# Side-chain swaps in a nanobody against a Rhodomicrobium DUF192 protein

The starting design is a nanobody (VHH) modelled against a DUF192 domain-containing protein from Rhodomicrobium, on a site formed mostly by loops and a helix.

Target sequence: MIFNRASLTIETANGPVPLDVEIADTDSKREQGLMFRRSLAENQGMIFLFGREREITMWMKNTFIPLDMVFIGDDWRVVSIAQNAEPFSIDVISSRRPASRVLEIGAGQARKLGLKVGDRVSLKK

Starting binder sequence: QVQLQESGGGLVQAGGSLRLSCKASGISDTFDLMTWYRQAPGKERELVALITDGGRKKTVDSVKGRFTISRDNVQNTVYLEMNNLKPEDTAVYYCNAFRGIYIVVYWGQGTQVTVSS

Structure prediction before any mutation:
């Protein structure tokens, strides 16, 4: 399965943070996600694009890489952040609020980069 | 699109038992994870139990030992067996089903469970 790549920027209090992301924009790509990936660089991630703003729930099926999950609303602002999802966990992780996008990055990156609820995100293909 | 149909709720006295069912339809494949949630009046929905297609499962502490989740992969149906019911178990119970690593949550009608003292 091949994922298209794009440049993503998060506007944090400490300035813009650029990321190189893969895009999960079809049902099959979103279902696959980062399953079976062995590594993810600090400046890399995957953005999941959903069609409607609703509660989104994720889990760590077949995922080796510990992840942070950043939930993004229709207005391209961060609505919630779930940190340190454990590899292979069967726990479910909810956006808790309506979201239409999820950014997955390596565990600890949300804190390191200073990401906060309310931060603006932009995607340029 | 996946459609979820919860059933088996009702009115029961404390200490009683109920078995909830949830049939998932709209696709032909087995779901990777199936879950039960509940929502009491004025409270947020909370996870109750989950089960993977491989049989791994978890229940939340408040119902541990009283509720058992199971599934039938042939019928795409998840069950919640509820024993020793308590008034605090009163809620509308909802199921969800996951393919792959996510669901965009679509809540159905649910099934009402009412436990009288």
């Amino acid at each position: 399965m091949i994922f298209n790549r794009a440049s993503l920027t998060i506007e944090t209090a400490n300035g813009p943070v650029p990321l190189d992301v893969e895009i999960a924009d079809t049902d099959s790509k979103r279902e696959q996600g980062l399953m079976f990936r062995r590594s993810l660089a600090e400046n890399q991630g995957m953005i999941f694009l959903f069609g409607r703003e609703r509660e989104i729930t994720m889990w760590m099926k077949n995922t080796f890489i510990p992840l942070d999950m950043v939930f993004i609303g229709d207005d391209w602002r961060v609505v919630s952040i779930a940190q340190n999802a454990e590899p292979f966990s069967i726990d479910v992780i909810s956006s808790r609020r309506p979201a239409s996008r999820v950014l997955e990055i390596g565990a600890g990156q949300a804190r390191k980069l200073g990401l906060k609820v309310g931060d603006r995100v932009s995607l340029k293909k | 699109q996946v459609q979820l149909q919860e059933s088996g709720g009702g009115l029961v006295q404390a200490g009683g038992s109920l078995r909830l069912s949830c049939k998932a339809s709209g696709i032909s494949d087995t779901f990777d994870l199936m879950t039960w949630y509940r929502q009491a009046p004025g409270k947020e929905r909370e996870l109750v139990a989950l089960i993977t297609d491989g049989g791994r499962k978890k229940t939340v502490d408040s119902v541990k030992g009283r509720f058992t989740i199971s599934r039938d992969n042939v019928q795409n149906t998840v069950y919640l067996e509820m024993n020793n019911l308590k008034p605090e178990d009163t809620a509308v119970y909802y199921c969800n089903a996951f393919r792959g690593i996510y669901i965009v949550v679509y809540w159905g009608q649910g099934t009402q469970v009412t436990v009288s003292s």

Nothing here is measured: all structures and outcomes are computational predictions. Numbering is sequential along each chain and follows no antibody scheme.

The binder's CDR3 forms backbone hydrogen bonds with target Glu31, Glu55, Thr57 and Trp59. Within that loop, Phe98 lies against target Thr57, Trp59 and Val92, and Ile101 against target Met35, Phe48 and Met58. CDR1 meets target Trp59 and Lys61, while CDR2 gathers around target Ile90. Each design below alters the best binder so far, the incumbent, and is compared with it. Swaps carry forward only when a design becomes the incumbent.

## Design 1: Arg56 to Phe, Tyr106 to Glu

With Phe56 and Glu106, the binder comes out behind in the prediction. Phe56 loses arginine's hydrogen bond to the target Phe88 backbone and its contact with target Ile90. Glu106 trades packing against target Arg54 for a salt bridge with target Arg52, and binder Arg45 pairs with target Glu55. The new charge pairs apparently do not repay the losses.

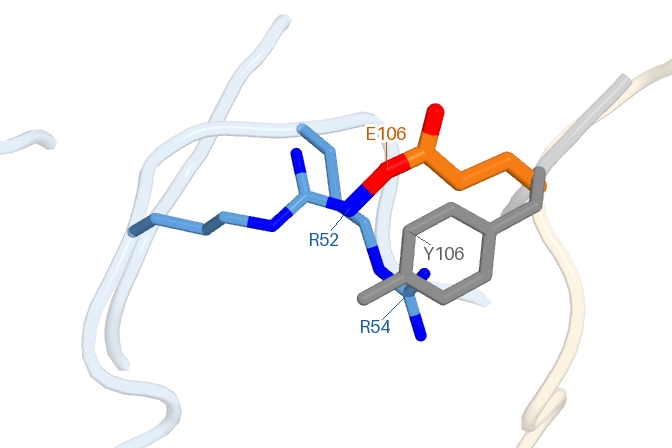
Tyr106 to Glu near target Arg52 and Arg54, with the old side chain gray, the new one orange and target residues blue. Throughout, dashed lines are the polar contacts of just the one model drawn; a bond that most other predictions lack is treated as absent in the text.

## Design 2: Ile101 to Met, Tyr102 to Ile

Introducing Met101 and Ile102 is expected to reduce affinity. Met101 keeps the backbone hydrogen bonds but leaves target Phe48 and Met58 for Gly33 and Leu34. Ile102 gains target Phe48 and Ile56 while losing Glu31. The rearranged packing may fit less well, though neither swap is isolated.

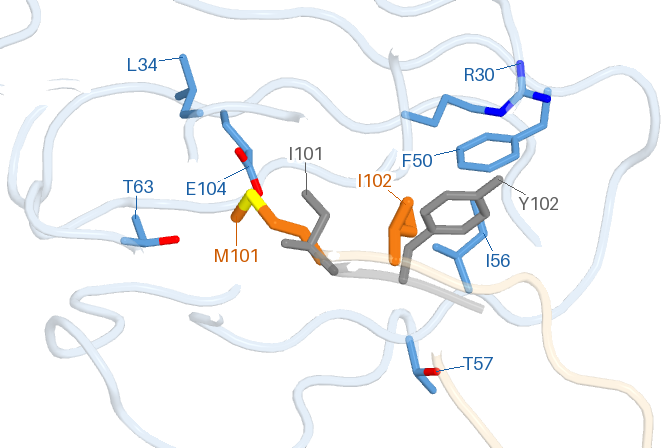
Ile101 to Met and Tyr102 to Ile, with target Arg30, Leu34, Phe50 and Ile56.

## Design 3: Asp29 to Glu, Leu33 to Met

Introducing Glu29 and Met33 is expected to enhance affinity, and this design becomes the incumbent. Met33 retains target Trp59 and also reaches Ile90, plausibly because its longer, flexible side chain spans both hydrophobic residues. Binder position 29 has no persistent contact before or after, but a contribution cannot be excluded.

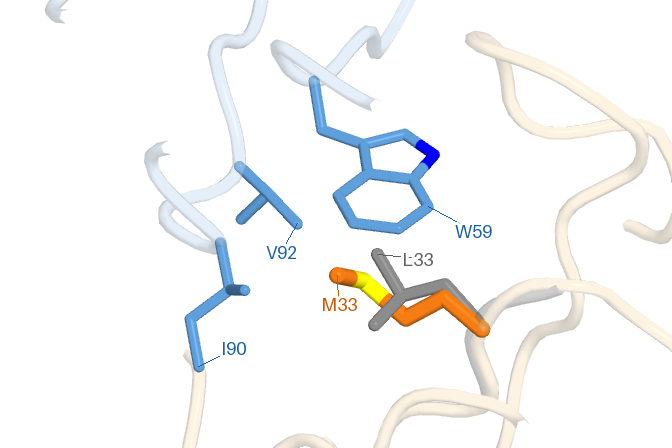
Leu33 to Met, with target Trp59, Ile90 and Val92.

## Design 4: Arg99 to Lys, Val105 to Pro

With Lys99 and Pro105, predicted binding is improved, and both carry forward. In the incumbent, Arg99 only rests against target Glu31 and Val105 has no lasting contact. Lys99 adds a salt bridge to that glutamate, while Pro105 meets target Arg54 and may stiffen the loop. Either could outweigh lost packing elsewhere, including binder Tyr102 against target Met58.

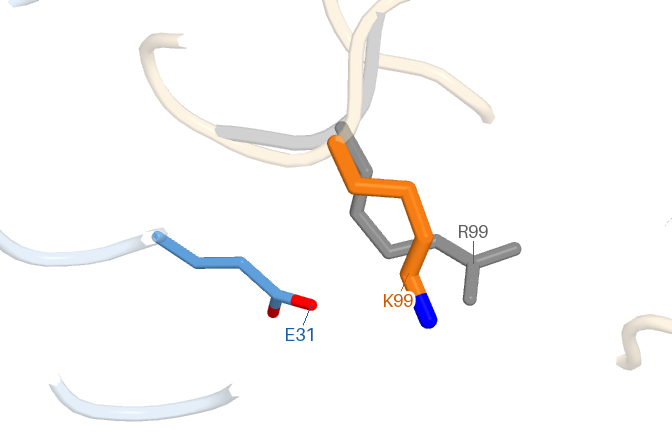
Arg99 to Lys beside target Glu31.

## Design 5: Lys57 to Thr, Ile101 to Val, Ile103 to Glu

The design carrying Thr57, Val101 and Glu103 is expected to be a stronger binder and becomes the incumbent. Val101 gives up target Met58 but keeps Met35, Phe48 and the backbone bonds, while contacts at binder positions 57 and 103 are unchanged. Binder Tyr102 regains target Met58, perhaps using room left by valine, and binder Asp53 gains a salt bridge with target Lys61. The benefit may therefore be indirect.

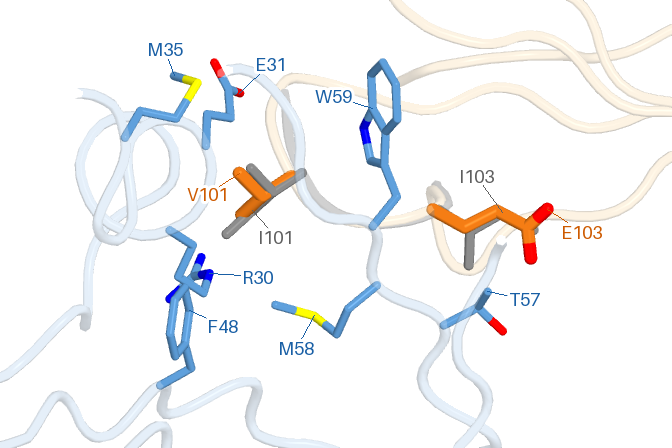
Ile101 to Val and Ile103 to Glu, with target Met35, Phe48, Thr57 and Met58.

## Design 6: Arg56 to Tyr, Gly100 to Pro, Val101 to Ile

Together, Tyr56, Pro100 and Ile101 are predicted to be strongly deleterious. The binder cannot be placed reliably, so its new contacts are unknown. The incumbent's Gly100 hydrogen-bonds through its backbone to target Trp59, an arrangement that rigid proline, lacking an amide hydrogen, may disrupt.

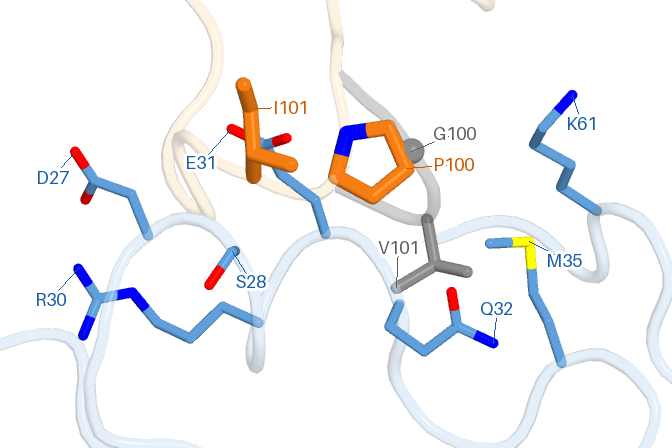
Gly100 to Pro and Val101 to Ile, overlaid on the earlier pose near target Arg30, Glu31 and Met35.

## Design 7: Phe98 to Ala, Val101 to Thr

With Ala98 and Thr101, predicted binding is greatly reduced. Phe98 covers target Thr57, Met58, Trp59 and Val92, whereas alanine only grazes that tryptophan. Thr101 gains a hydrogen bond to the target Arg30 backbone but loses target Phe48. Lost hydrophobic packing is the likely cost.

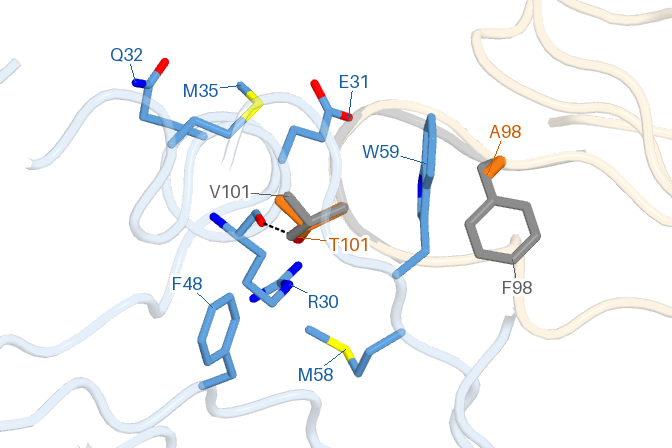
Phe98 to Ala and Val101 to Thr, with target Arg30, Phe48 and Trp59.

## Design 8: Met33 to Ile, Leu50 to Val, Phe98 to Lys

Combining Ile33, Val50 and Lys98 is expected to give a much weaker binder. No trustworthy complex emerges. The replaced residues together cover target Trp59, Ile90 and Val92, a nonpolar surface that probably suits neither shorter side chains nor a charge.

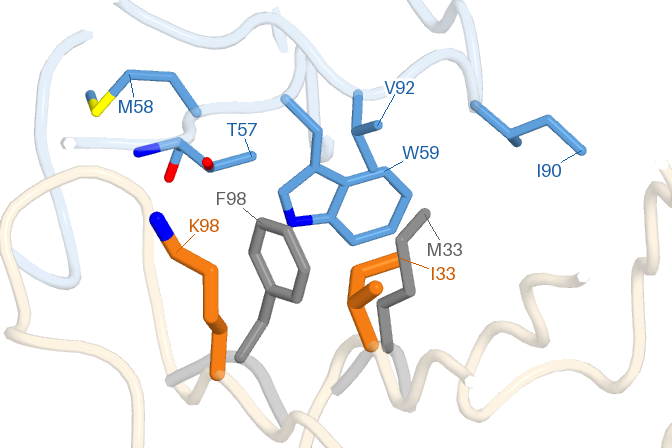
Phe98 to Lys and Met33 to Ile, overlaid on the earlier pose near target Trp59, Ile90 and Val92.

## Design 9: Asp32 to Gly, Arg56 to Pro, Tyr102 to Val

The combination of Gly32, Pro56 and Val102 is predicted to be roughly neutral, so the incumbent stays. Gly32 loses the salt bridge with target Lys61, and Pro56 only brushes target Ile90. Val102 drops target Glu31 but retains Arg30, Phe50 and Met58. The contacts do not explain why these losses are tolerated.

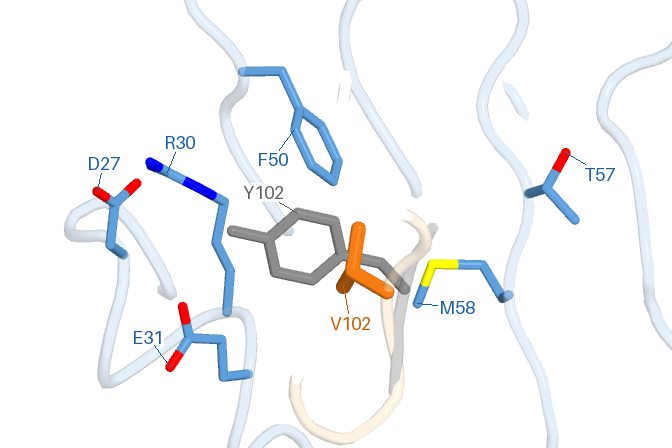
Tyr102 to Val, with target Arg30, Glu31, Phe50 and Met58.

## Design 10: Gly100 to Pro, Val101 to Ile

With Pro100 and Ile101, the binder comes out far behind in the prediction. Its placement is again uncertain, this time with binder Arg56 intact. Because earlier incumbents accommodate Ile101, proline is the likelier cause, probably by distorting the backbone beside target Trp59.

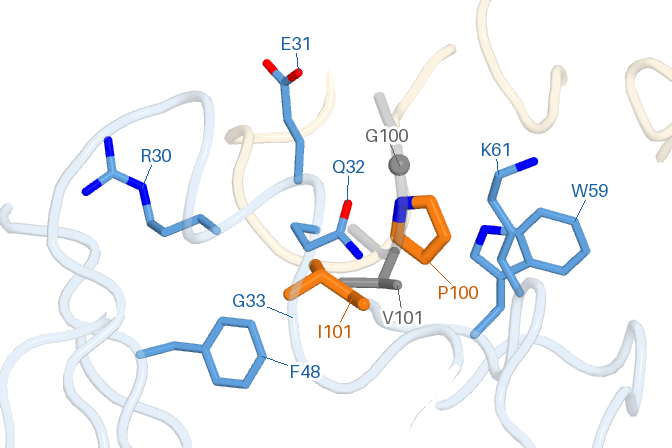
Gly100 to Pro and Val101 to Ile, overlaid on the earlier pose near target Glu31, Phe48 and Trp59.

## Design 11: Phe98 to Leu, Tyr102 to His, Glu103 to Thr

Installing Leu98, His102 and Thr103 is expected to reduce affinity sharply. Leu98 keeps only target Thr57 among phenylalanine's partners, suggesting that hydrophobicity without a broad ring is insufficient. His102 also loses target Glu31, and Thr103 keeps its backbone bond to target Thr57 but not the packing.

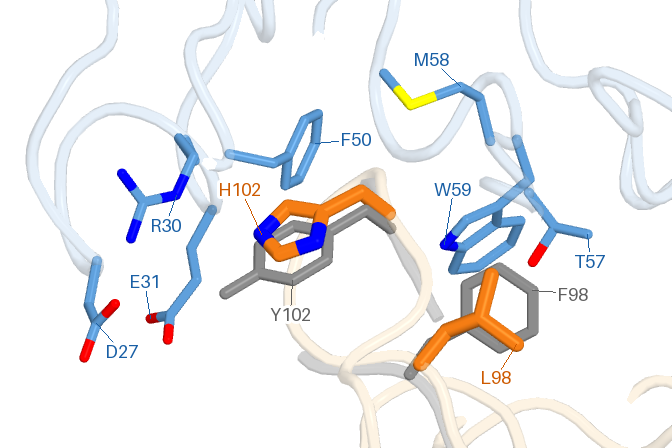
Phe98 to Leu and Tyr102 to His, with target Glu31, Phe50, Thr57 and Trp59.

## Design 12: Gly54 to Asp, Val104 to Leu

With Asp54 and Leu104, predicted binding is essentially unchanged, and neither is kept. Neither position holds a stable target contact before or after, which may explain the tolerance. The salt bridge from binder Asp53 to target Lys61 disappears at no evident cost.

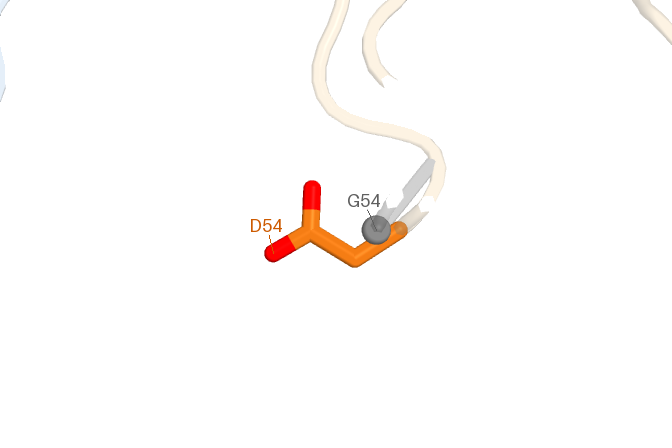
Gly54 to Asp, with no target residue near enough to draw.

## Design 13: Thr57 to Lys, Pro105 to Asp

Pairing Lys57 with Asp105 is predicted to be highly deleterious. The model finds no dependable binding mode. Since earlier incumbents carry Lys57, suspicion falls on Asp105. Despite its complementary charge, it may be a poor substitute for proline's nonpolar contact with target Arg54.

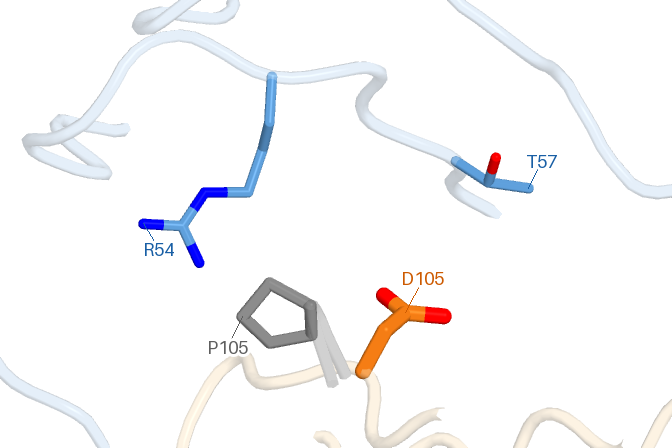
Pro105 to Asp, overlaid on the earlier pose near target Arg54 and Thr57.

## Design 14: Thr52 to Met, Val101 to Trp, Tyr102 to Phe

The design with Met52, Trp101 and Phe102 is expected to be a far weaker binder. Its contacts cannot be assigned reliably. Tryptophan may overfill valine's space by target Met35 and Phe48, although Met52 could also crowd target Trp59 and Ile90.

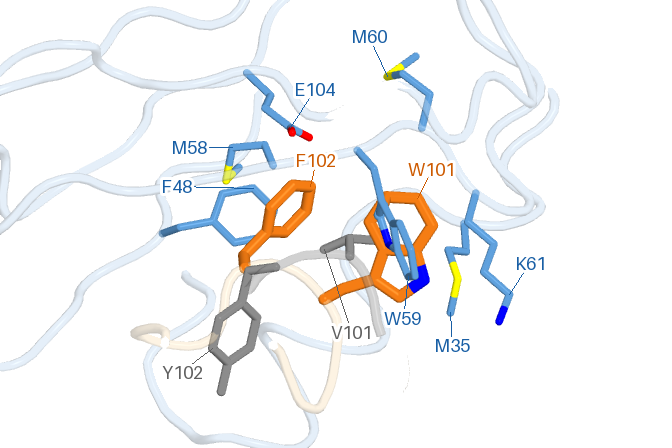
Val101 to Trp and Tyr102 to Phe, with target Met35, Phe48 and Met58.

## Design 15: Asp53 to Gln, Phe98 to Ala

Gln53 and Ala98 together leave predicted binding much reduced. The pose is unresolved. Glutamine removes the charge that pairs with target Lys61, but design 12 tolerates losing that bridge, so the missing phenylalanine ring is the likelier cause.

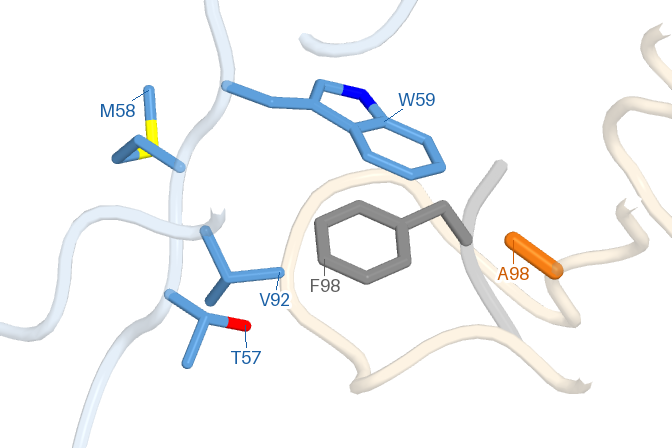
Phe98 to Ala, with target Thr57, Met58, Trp59 and Val92.

## Design 16: Arg56 to Asn, Gly100 to Ser, Tyr102 to Asn

With Asn56, Ser100 and Asn102, the design falls far behind in the prediction. No convincing placement is found. Serine may crowd the loop's approach to target Trp59, and polar Asn102 may suit target Phe50 and Met58 poorly, but these effects cannot be separated.

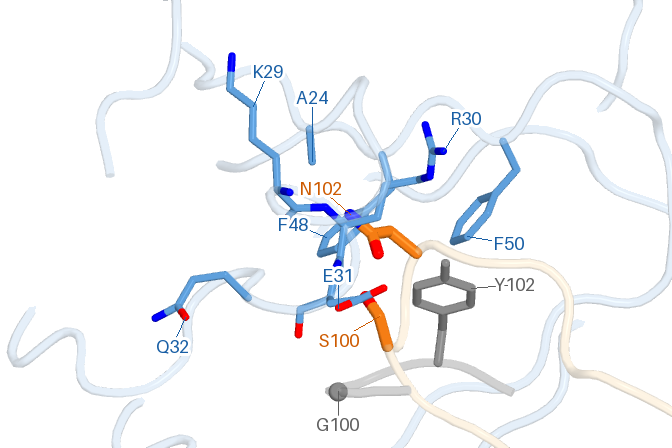
Gly100 to Ser and Tyr102 to Asn, overlaid on the earlier pose near target Arg30, Glu31 and Phe50.

## Design 17: Lys58 to Ser, Phe98 to His

Introducing Ser58 and His98 is expected to reduce affinity greatly. Ser58 forfeits the salt bridge with target Asp91. The smaller, more polar His98 ring keeps target Thr57 and Trp59 but misses Met58 and Val92. Both losses may contribute.

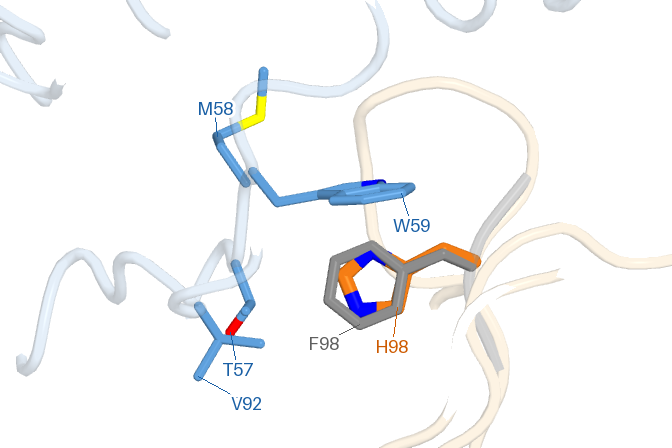
Phe98 to His, with target Thr57, Met58, Trp59 and Val92.

## Design 18: Asp32 to Tyr, Phe98 to Tyr

Tyrosines at binder positions 32 and 98 are predicted to be severely deleterious. The complex is too uncertain to interpret. Tyr98's hydroxyl may not fit the surface phenylalanine covers, or bulky Tyr32 may clash near target Lys61.

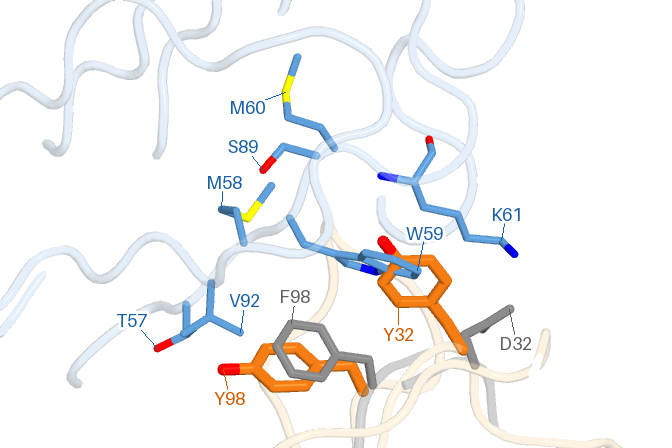
Phe98 to Tyr and Asp32 to Tyr, overlaid on the earlier pose near target Trp59, Lys61 and Val92.

## The final design and what the predictions favor

Design 5 is the best overall and is expected to be a much stronger binder than the start. It carries Asp29 to Glu, Leu33 to Met, Lys57 to Thr, Arg99 to Lys, Ile101 to Val, Ile103 to Glu and Val105 to Pro, and its interface is modelled with confidence.

Final binder sequence: QVQLQESGGGLVQAGGSLRLSCKASGISETFDMMTWYRQAPGKERELVALITDGGRTKTVDSVKGRFTISRDNVQNTVYLEMNNLKPEDTAVYYCNAFKGVYEVPYWGQGTQVTVSS

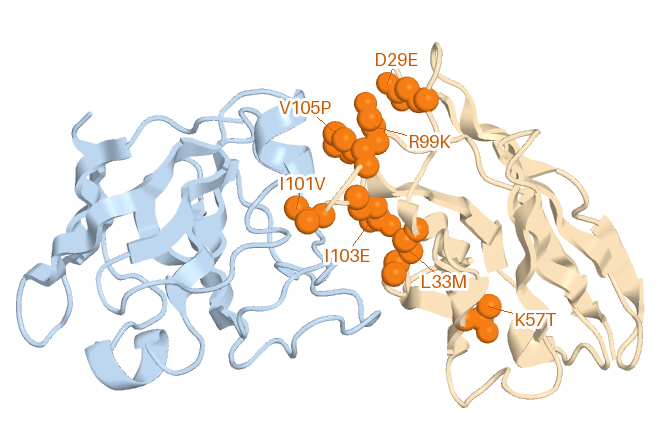
The final complex, with the target pale blue, the binder pale orange and side chains that differ from the start as orange spheres.

The predictions favor a CDR3 whose backbone bonds to target Glu31, Thr57 and Trp59, with binder Phe98 spread across target Thr57, Met58, Trp59 and Val92. Every design replacing that phenylalanine fares far worse, although each includes other swaps. Along the same binder loop, they favor glycine at 100, a compact hydrophobic residue at 101 facing target Met35 and Phe48, and a side chain at 102 with enough nonpolar surface for target Phe50 and Met58.

Around this core, the favored binder places Met33, Leu50 and Thr52 against target Ile90, and Pro105 against target Arg54. Its Lys99 and Lys58 pair with target Glu31 and Asp91, respectively, while individual salt bridges to target Lys61 appear dispensable. On the binder, the predictions argue against shrinking position 98 or making it polar, against proline and possibly serine at 100, against great bulk at 101, and against aspartate at 105.